# A helical minibinder against a SWIM-type domain protein

The target, a SWIM-type domain-containing protein from Microctonus aethiopoides: MYISEQKICRWGNTNPSKRNYIESKKIASAEHIVKCGKLSETNNNDEVTFVAFCMQTSNLRNKPHEINCSVSCNGKILSMVCTCKAGLGEKCKHTFGTLFYCTLIDLNTLPMLS

The starting design, a 65-residue minibinder: NAQQMLQQMQKRLTAMAQNPSIFELEFYAEFAQAKSNAVKDDPDLREQYRQLYERAKELVAEAAQ

Predicted complex (target, then binder):
């Protein structure tokens, strides 16, 4: 299962002409998403719960931001909570960057992280 | 690992070719180019990413006509 750009735009109320869209794609394409996978085998058949780690663009030596993600089996974005200062609002550049990365990766094949 | 990412991208491109989206293909191409540019000391892997980039650009051109 892949997340579609259309669902990202609908979820984020954004489009290709907006700055947050453009900057978020740069995060994904600059390889700032360093790890993406599952923490538990307890996901149900109706959704995929996973975590992603995004480097801090201002200081790459800092601990990566952690994004806790949930997506339904039909690709609806349910939750995208980031540990950054804006992350409880779910609409930061790190969460959009993670979603764009997930347009390329089959969520059903995510590895377990240890 | 690097081979798992390449396999994922190959699988994704095959699926995208069945229902092309110019915006998604352009993002794919940008990502493939970044992967190719980041490869060190592995010219075969670098070339495989570059070929994915070229194929995605071909699909954009086909979808745009």
């Amino acid at each position: 299962m892949y997340i579609s750009e259309q669902k990202i735009c609908r979820w984020g109320n954004t489009n290709p002409s907006k700055r947050n869209y453009i900057e978020s794609k740069k995060i994904a394409s600059a390889e700032h998403i360093v790890k993406c996978g599952k923490l538990s085998e307890t996901n149900n058949n109706d959704e995929v719960t996973f975590v992603a780690f995004c480097m801090q663009t201002s200081n790459l030596r800092n601990k990566p931001h952690e994004i806790n993600c949930s997506v339904s089996c039909n690709g609806k974005i349910l939750s995208m909570v980031c540990t950054c200062k804006a992350g409880l609002g779910e609409k930061c550049k790190h969460t959009f960057g993670t979603l764009f990365y997930c347009t390329l990766i089959d969520l059903n094949t995510l590895p377990m992280l240890s | 690992n690097a081979q798992q990412m390449l396999q994922q991208m190959q699988k994704r491109l095959t699926a995208m070719a069945q229902n092309p989206s110019i915006f998604e293909l352009e993002f794919y191409a940008e990502f493939a180019q970044a992967k190719s540019n980041a490869v060190k000391d592995d010219p075969d892997l670098r070339e495989q990413y570059r070929q994915l980039y070229e194929r995605a650009k071909e699909l954009v051109a086909e979808a745009a006509q």

The site combines helices and loops of the target. Target residues A28, F100, Y101, L104 and I105 form a hydrophobic patch, bordered by the target's Y2 and its charged E5, K25, E31 and D106.

From binder helix 1, M5 lies against target Y101 and I105, Q8 hydrogen-bonds to target T109, K11 forms a salt bridge with target D106, and R12 reaches target Y2, T103 and L104. Binder helix 2 lays F27, Y28 and F31 on the patch, with F23 and E24 meeting target E5 on one side and K35 meeting target E31 on the other.

All structures and binding outcomes here come from computation, and none has been measured. Below, residues belong to the binder unless marked as the target's.

## The polar contacts flanking the patch

Round 1 combines R12Y and K35R, and the binder bearing them is predicted to stick to the target far worse than the starting design. R12 had rested against target Y2 and L104 while hydrogen-bonding to the backbone of target T103, and K35 had formed a salt bridge with target E31. The variant cannot be placed reliably, so its contacts are unknown and the loss cannot be assigned to either replacement.

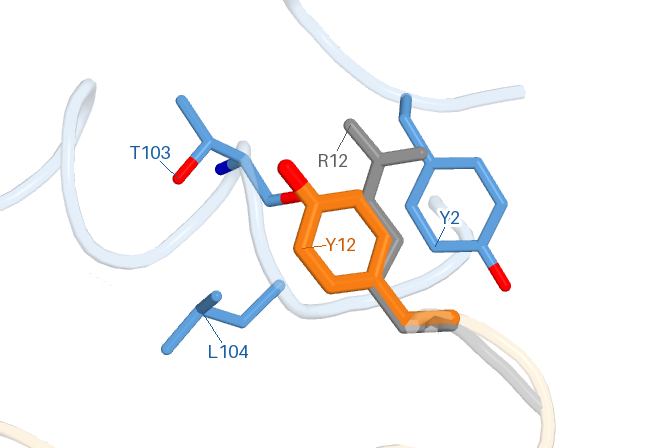
R12Y laid onto the earlier design's pose, with the old side chain in gray, the new one in orange, and target Y2, T103 and L104 in blue. Each close-up shows one of several predicted models, with close polar atoms joined by dashes; a bond that most other predictions lack is treated as absent in the text.

## The loop before helix 2

Round 2 tries S21N, and the variant's predicted affinity comes out far ahead of the starting design's. S21 had no steady target contact, and N21 only grazes target E5. Along helix 2, however, E30 gains a hydrogen bond to target S29. Asparagine may favor a loop shape that seats the helix better, since its own contact seems too light to explain the gain. S21N is carried forward.

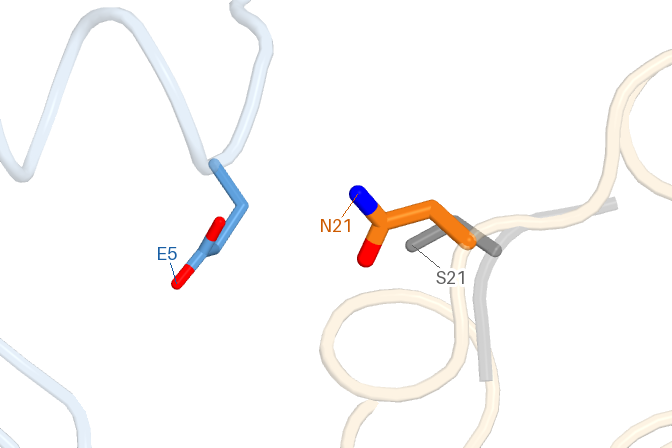
S21N beside target E5.

In round 3, following N21Y, modelled binding is essentially unaltered from the best design so far. Tyrosine brushes target Q6 as well as E5, while F23 trades its packing against target E5 for a backbone hydrogen bond to target K25. The larger ring apparently finds little to bury itself against, and N21 stays.

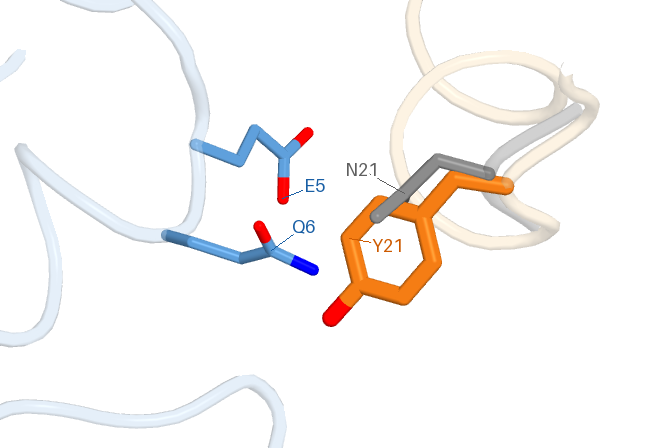
N21Y beside target E5 and Q6.

## Along the two contact helices

Round 4 pairs Y28W with A34V, and this binder is expected to hold the target far less well than the best design so far. Y28 had leaned on target L104, and A34 had just reached target S29 and E31. No dependable pose emerges for the variant. Both replacements add bulk to helix 2, so crowding is plausible, but their effects cannot be separated.

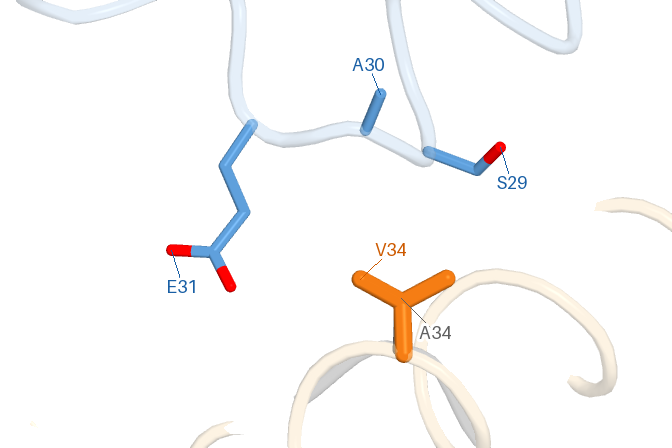
A34V laid onto the earlier design's pose, with target S29, A30 and E31.

Round 5 makes A15L, and its computed affinity comes out ahead of the best design so far. On helix 1, A15 had made no lasting contact, whereas leucine reaches target Y2 and packs against it. Covering that aromatic residue with a longer nonpolar side chain probably extends the hydrophobic interface. A15L is kept alongside S21N.

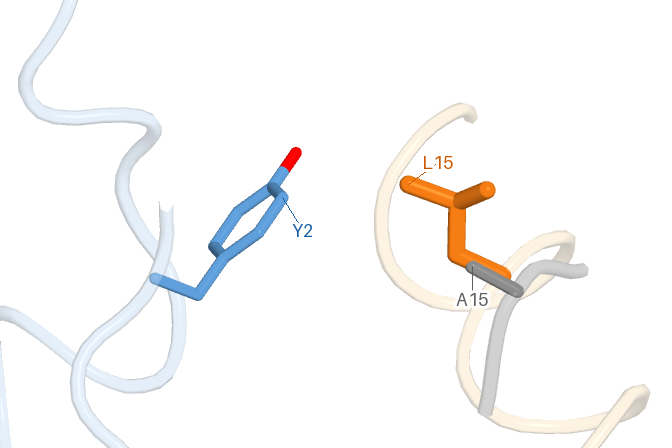
A15L beside target Y2.

In round 6, E24A greatly reduces predicted binding relative to the best design so far. Near the start of helix 2, E24 had packed against target E5 and hydrogen-bonded to its backbone. A24 offers only a hydrogen bond from its own backbone to target E5, and E30 loses its packing on target S29. Two neighboring glutamates might look unfavorable, but a carboxylate can accept a hydrogen bond from a backbone amide, which may anchor this end of the helix.

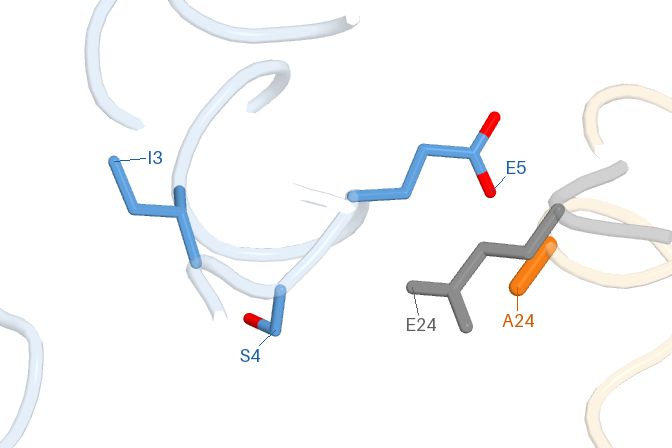
E24A with target I3, S4 and E5.

Round 7 introduces R12Q, and the resulting binder is predicted to stick far worse than the best design so far. Glutamine keeps the contact with target Y2 and the hydrogen bond to the target T103 backbone, but no longer packs against target L104. F23 also comes off target E5. New contacts from Q8 to target Y2 and D106, and from K11 to target Y2, do not compensate. Arginine's length, and perhaps its charge, seem to matter beyond the hydrogen bond.

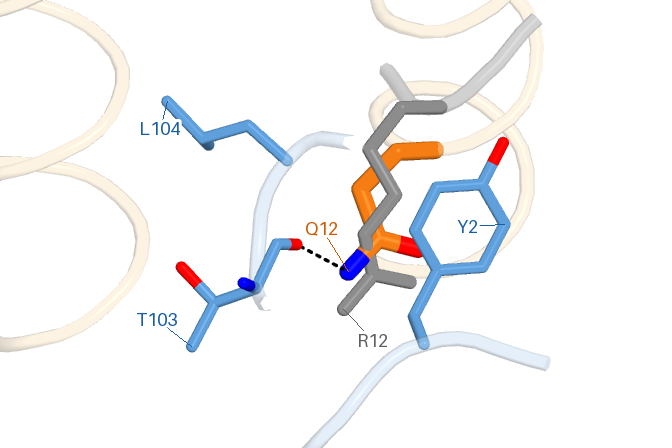
R12Q with target Y2, T103 and L104.

## The middle of helix 2

Round 8 tests F31K, whose modelled affinity falls far behind that of the best design so far. F31 had sat against target A28, Y101 and L104, and the lysine variant has no trustworthy placement. The likely cost is removing a ring from a nonpolar surface and supplying a charged group that prefers water.

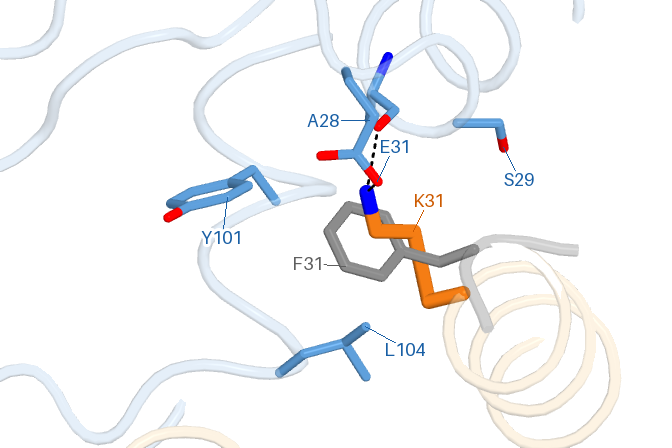
F31K with target A28, S29, E31, Y101 and L104.

In round 9, following F27I and K35R together, predicted binding drops far below the best design so far. F27 had spread across target K25, A28, S29, F100, Y101 and L104, while isoleucine packs only against target E5. R35 preserves the packing and salt bridge with target E31. Elsewhere, M5 leaves target I105, and E30 swaps its contact with target S29 for a salt bridge to target K25. The contacts point toward the lost ring as the cause, though neither replacement is tested alone.

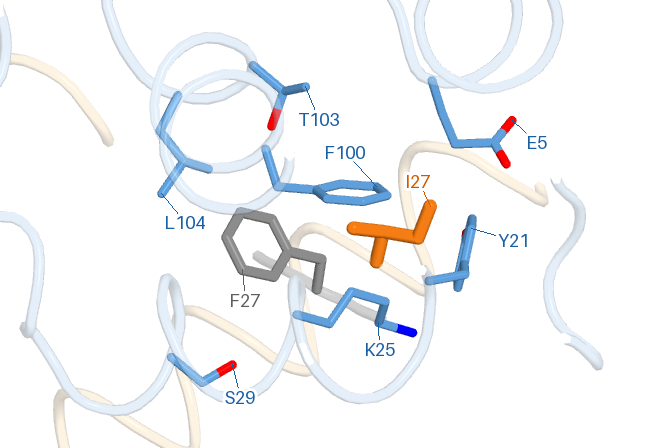
F27I with target E5, Y21, K25, S29, F100, T103 and L104.

Round 10 makes E30D, and this binder is expected to stick about as well as the best design so far. Glutamate had packed against target S29, which the shorter aspartate only skims. With the charge conserved, that packing appears to contribute little. The design retains E30.

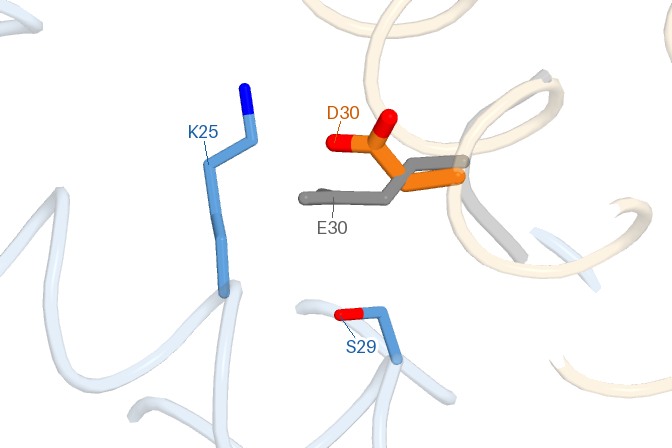
E30D with target K25 and S29.

Round 11 tries F31Q, and computed affinity comes out far behind the best design so far. The pose shifts: glutamine hydrogen-bonds to target T103 and still meets target L104, but lacks the ring's contacts with target A28 and Y101. R12 loses target L104, F23 loses target P16, and F27 loses target A28. M5 and M9 settle onto target L104 and Q8 bonds to the target D106 backbone, without making up the difference. Taken with F31K, this suggests that position 31 needs a sizeable nonpolar side chain.

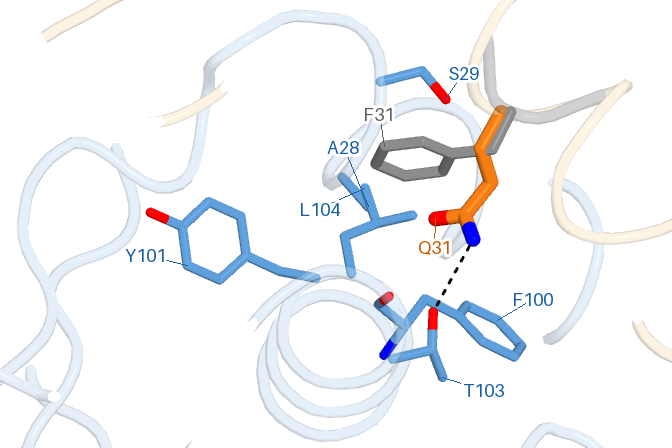
F31Q, with the old binder laid onto the new pose, among target A28, S29, F100, Y101, T103 and L104.

## Around target L104

In round 12, Q8Y sharply reduces modelled binding compared with the best design so far. In that design, Q8 on helix 1 lies only lightly against target L104, I105 and T109. Tyrosine packs against target I105, but the binder shifts and R12 loses its contact with target L104. Making room for the ring may disturb more than the new contact repays.

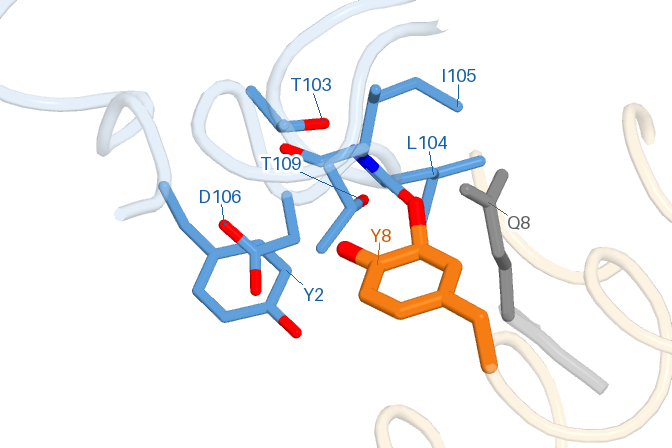
Q8Y with target Y2, T103, L104, I105, D106 and T109.

Round 13 combines R12Y and F27H, giving a binder predicted to stick far worse than the best design so far. Y12 keeps the packing on target Y2 and L104 but lacks the hydrogen bond to the target T103 backbone. H27 contacts target E5, K25, F100 and T103, hydrogen-bonding to target K25 and T103, but gives up target A28, S29, Y101 and L104. Elsewhere, Q8, M9 and F23 gain contacts while M5, E30 and K35 lose some. Either replacement could be responsible, and the new polar bonds evidently do not offset the losses.

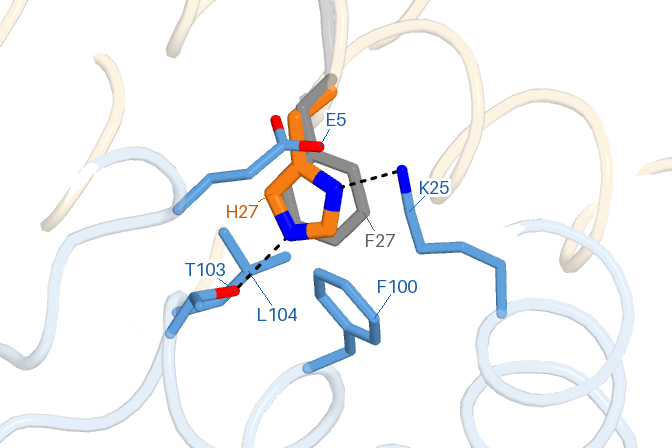
F27H, with the old binder laid onto the new pose, among target E5, K25, F100, T103 and L104.

## The rim of the site

Round 14 pairs F23H with Y49F, and predicted affinity comes out ahead of the best design so far. On helix 2, H23 packs against target E5 and P16 just as phenylalanine did. Position 49, on helix 3, has no steady target contact before or after. The contacts therefore do not explain the gain. Histidine may suit the acidic target E5, or F49 may improve the binder's own packing, but neither is isolated. Both are carried forward.

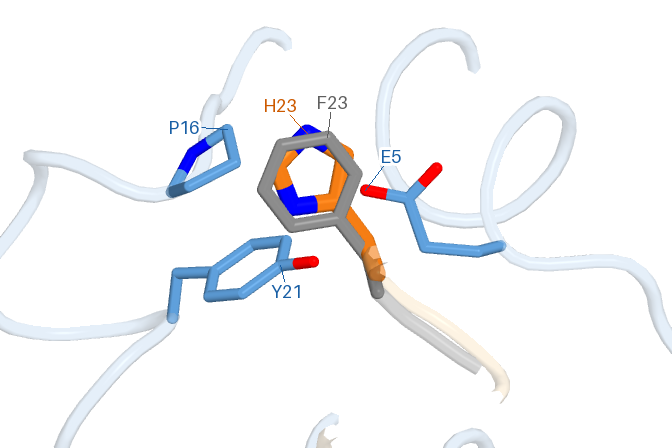
F23H with target E5, P16 and Y21.

In round 15, following R12I, computed binding is far weaker than in the best design so far. The binder takes a different pose, with I12 against target L60 and R61 in place of arginine's contacts with target Y2, T103 and L104. A short, branched side chain with no hydrogen-bond donor probably cannot support the original arrangement.

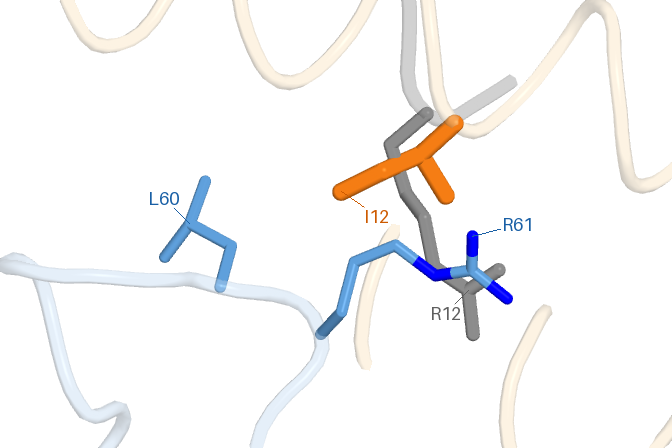
R12I, with the old binder laid onto the new pose, beside target L60 and R61.

Round 16 tests K35Y, and the binder bearing it is expected to stick far worse than the best design so far. K35 had packed against target E31 and formed a salt bridge with it, and the variant's pose is too uncertain to read. Neutral tyrosine cannot make that charge pair, which, perhaps together with its bulk, may account for the loss.

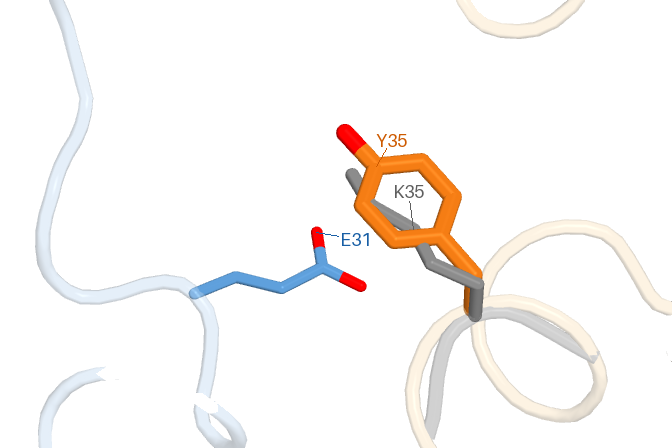
K35Y laid onto the earlier design's pose, with target E31.

## The interface as a whole

The best design overall comes from round 14 and carries A15L, S21N, F23H and Y49F. It is predicted to bind far better than the starting design, and its interface is modelled with confidence.

Its sequence: NAQQMLQQMQKRLTLMAQNPNIHELEFYAEFAQAKSNAVKDDPDLREQFRQLYERAKELVAEAAQ

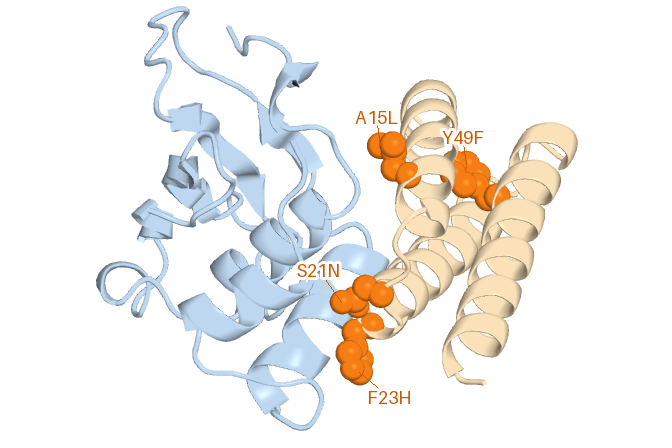
The whole final complex, with the target in pale blue, the binder in pale orange, and the side chains that differ from the start as orange spheres.

The predictions favor an aromatic center on helix 2, with F27 and F31 covering target A28, F100, Y101 and L104, and Y28 alongside. The evidence is clearest for F31, since positions 27 and 28 change only in paired replacements.

Around that center, they favor polar side chains with specific partners: arginine at 12, spanning target Y2 and L104 while bonding to the target T103 backbone; glutamate at 24, for the target E5 backbone; and lysine at 35, opposite target E31. At the edges, they favor leucine at 15 against target Y2, asparagine or tyrosine at 21, and H23 together with F49. Position 30 accepts either acidic residue.

They disfavor polar or charged side chains at 31, cutting E24 back to alanine, shortening R12, and placing tyrosine at 8 or 35. Here, contacts gained at the expense of the existing fit around target L104 go with weaker predicted binding.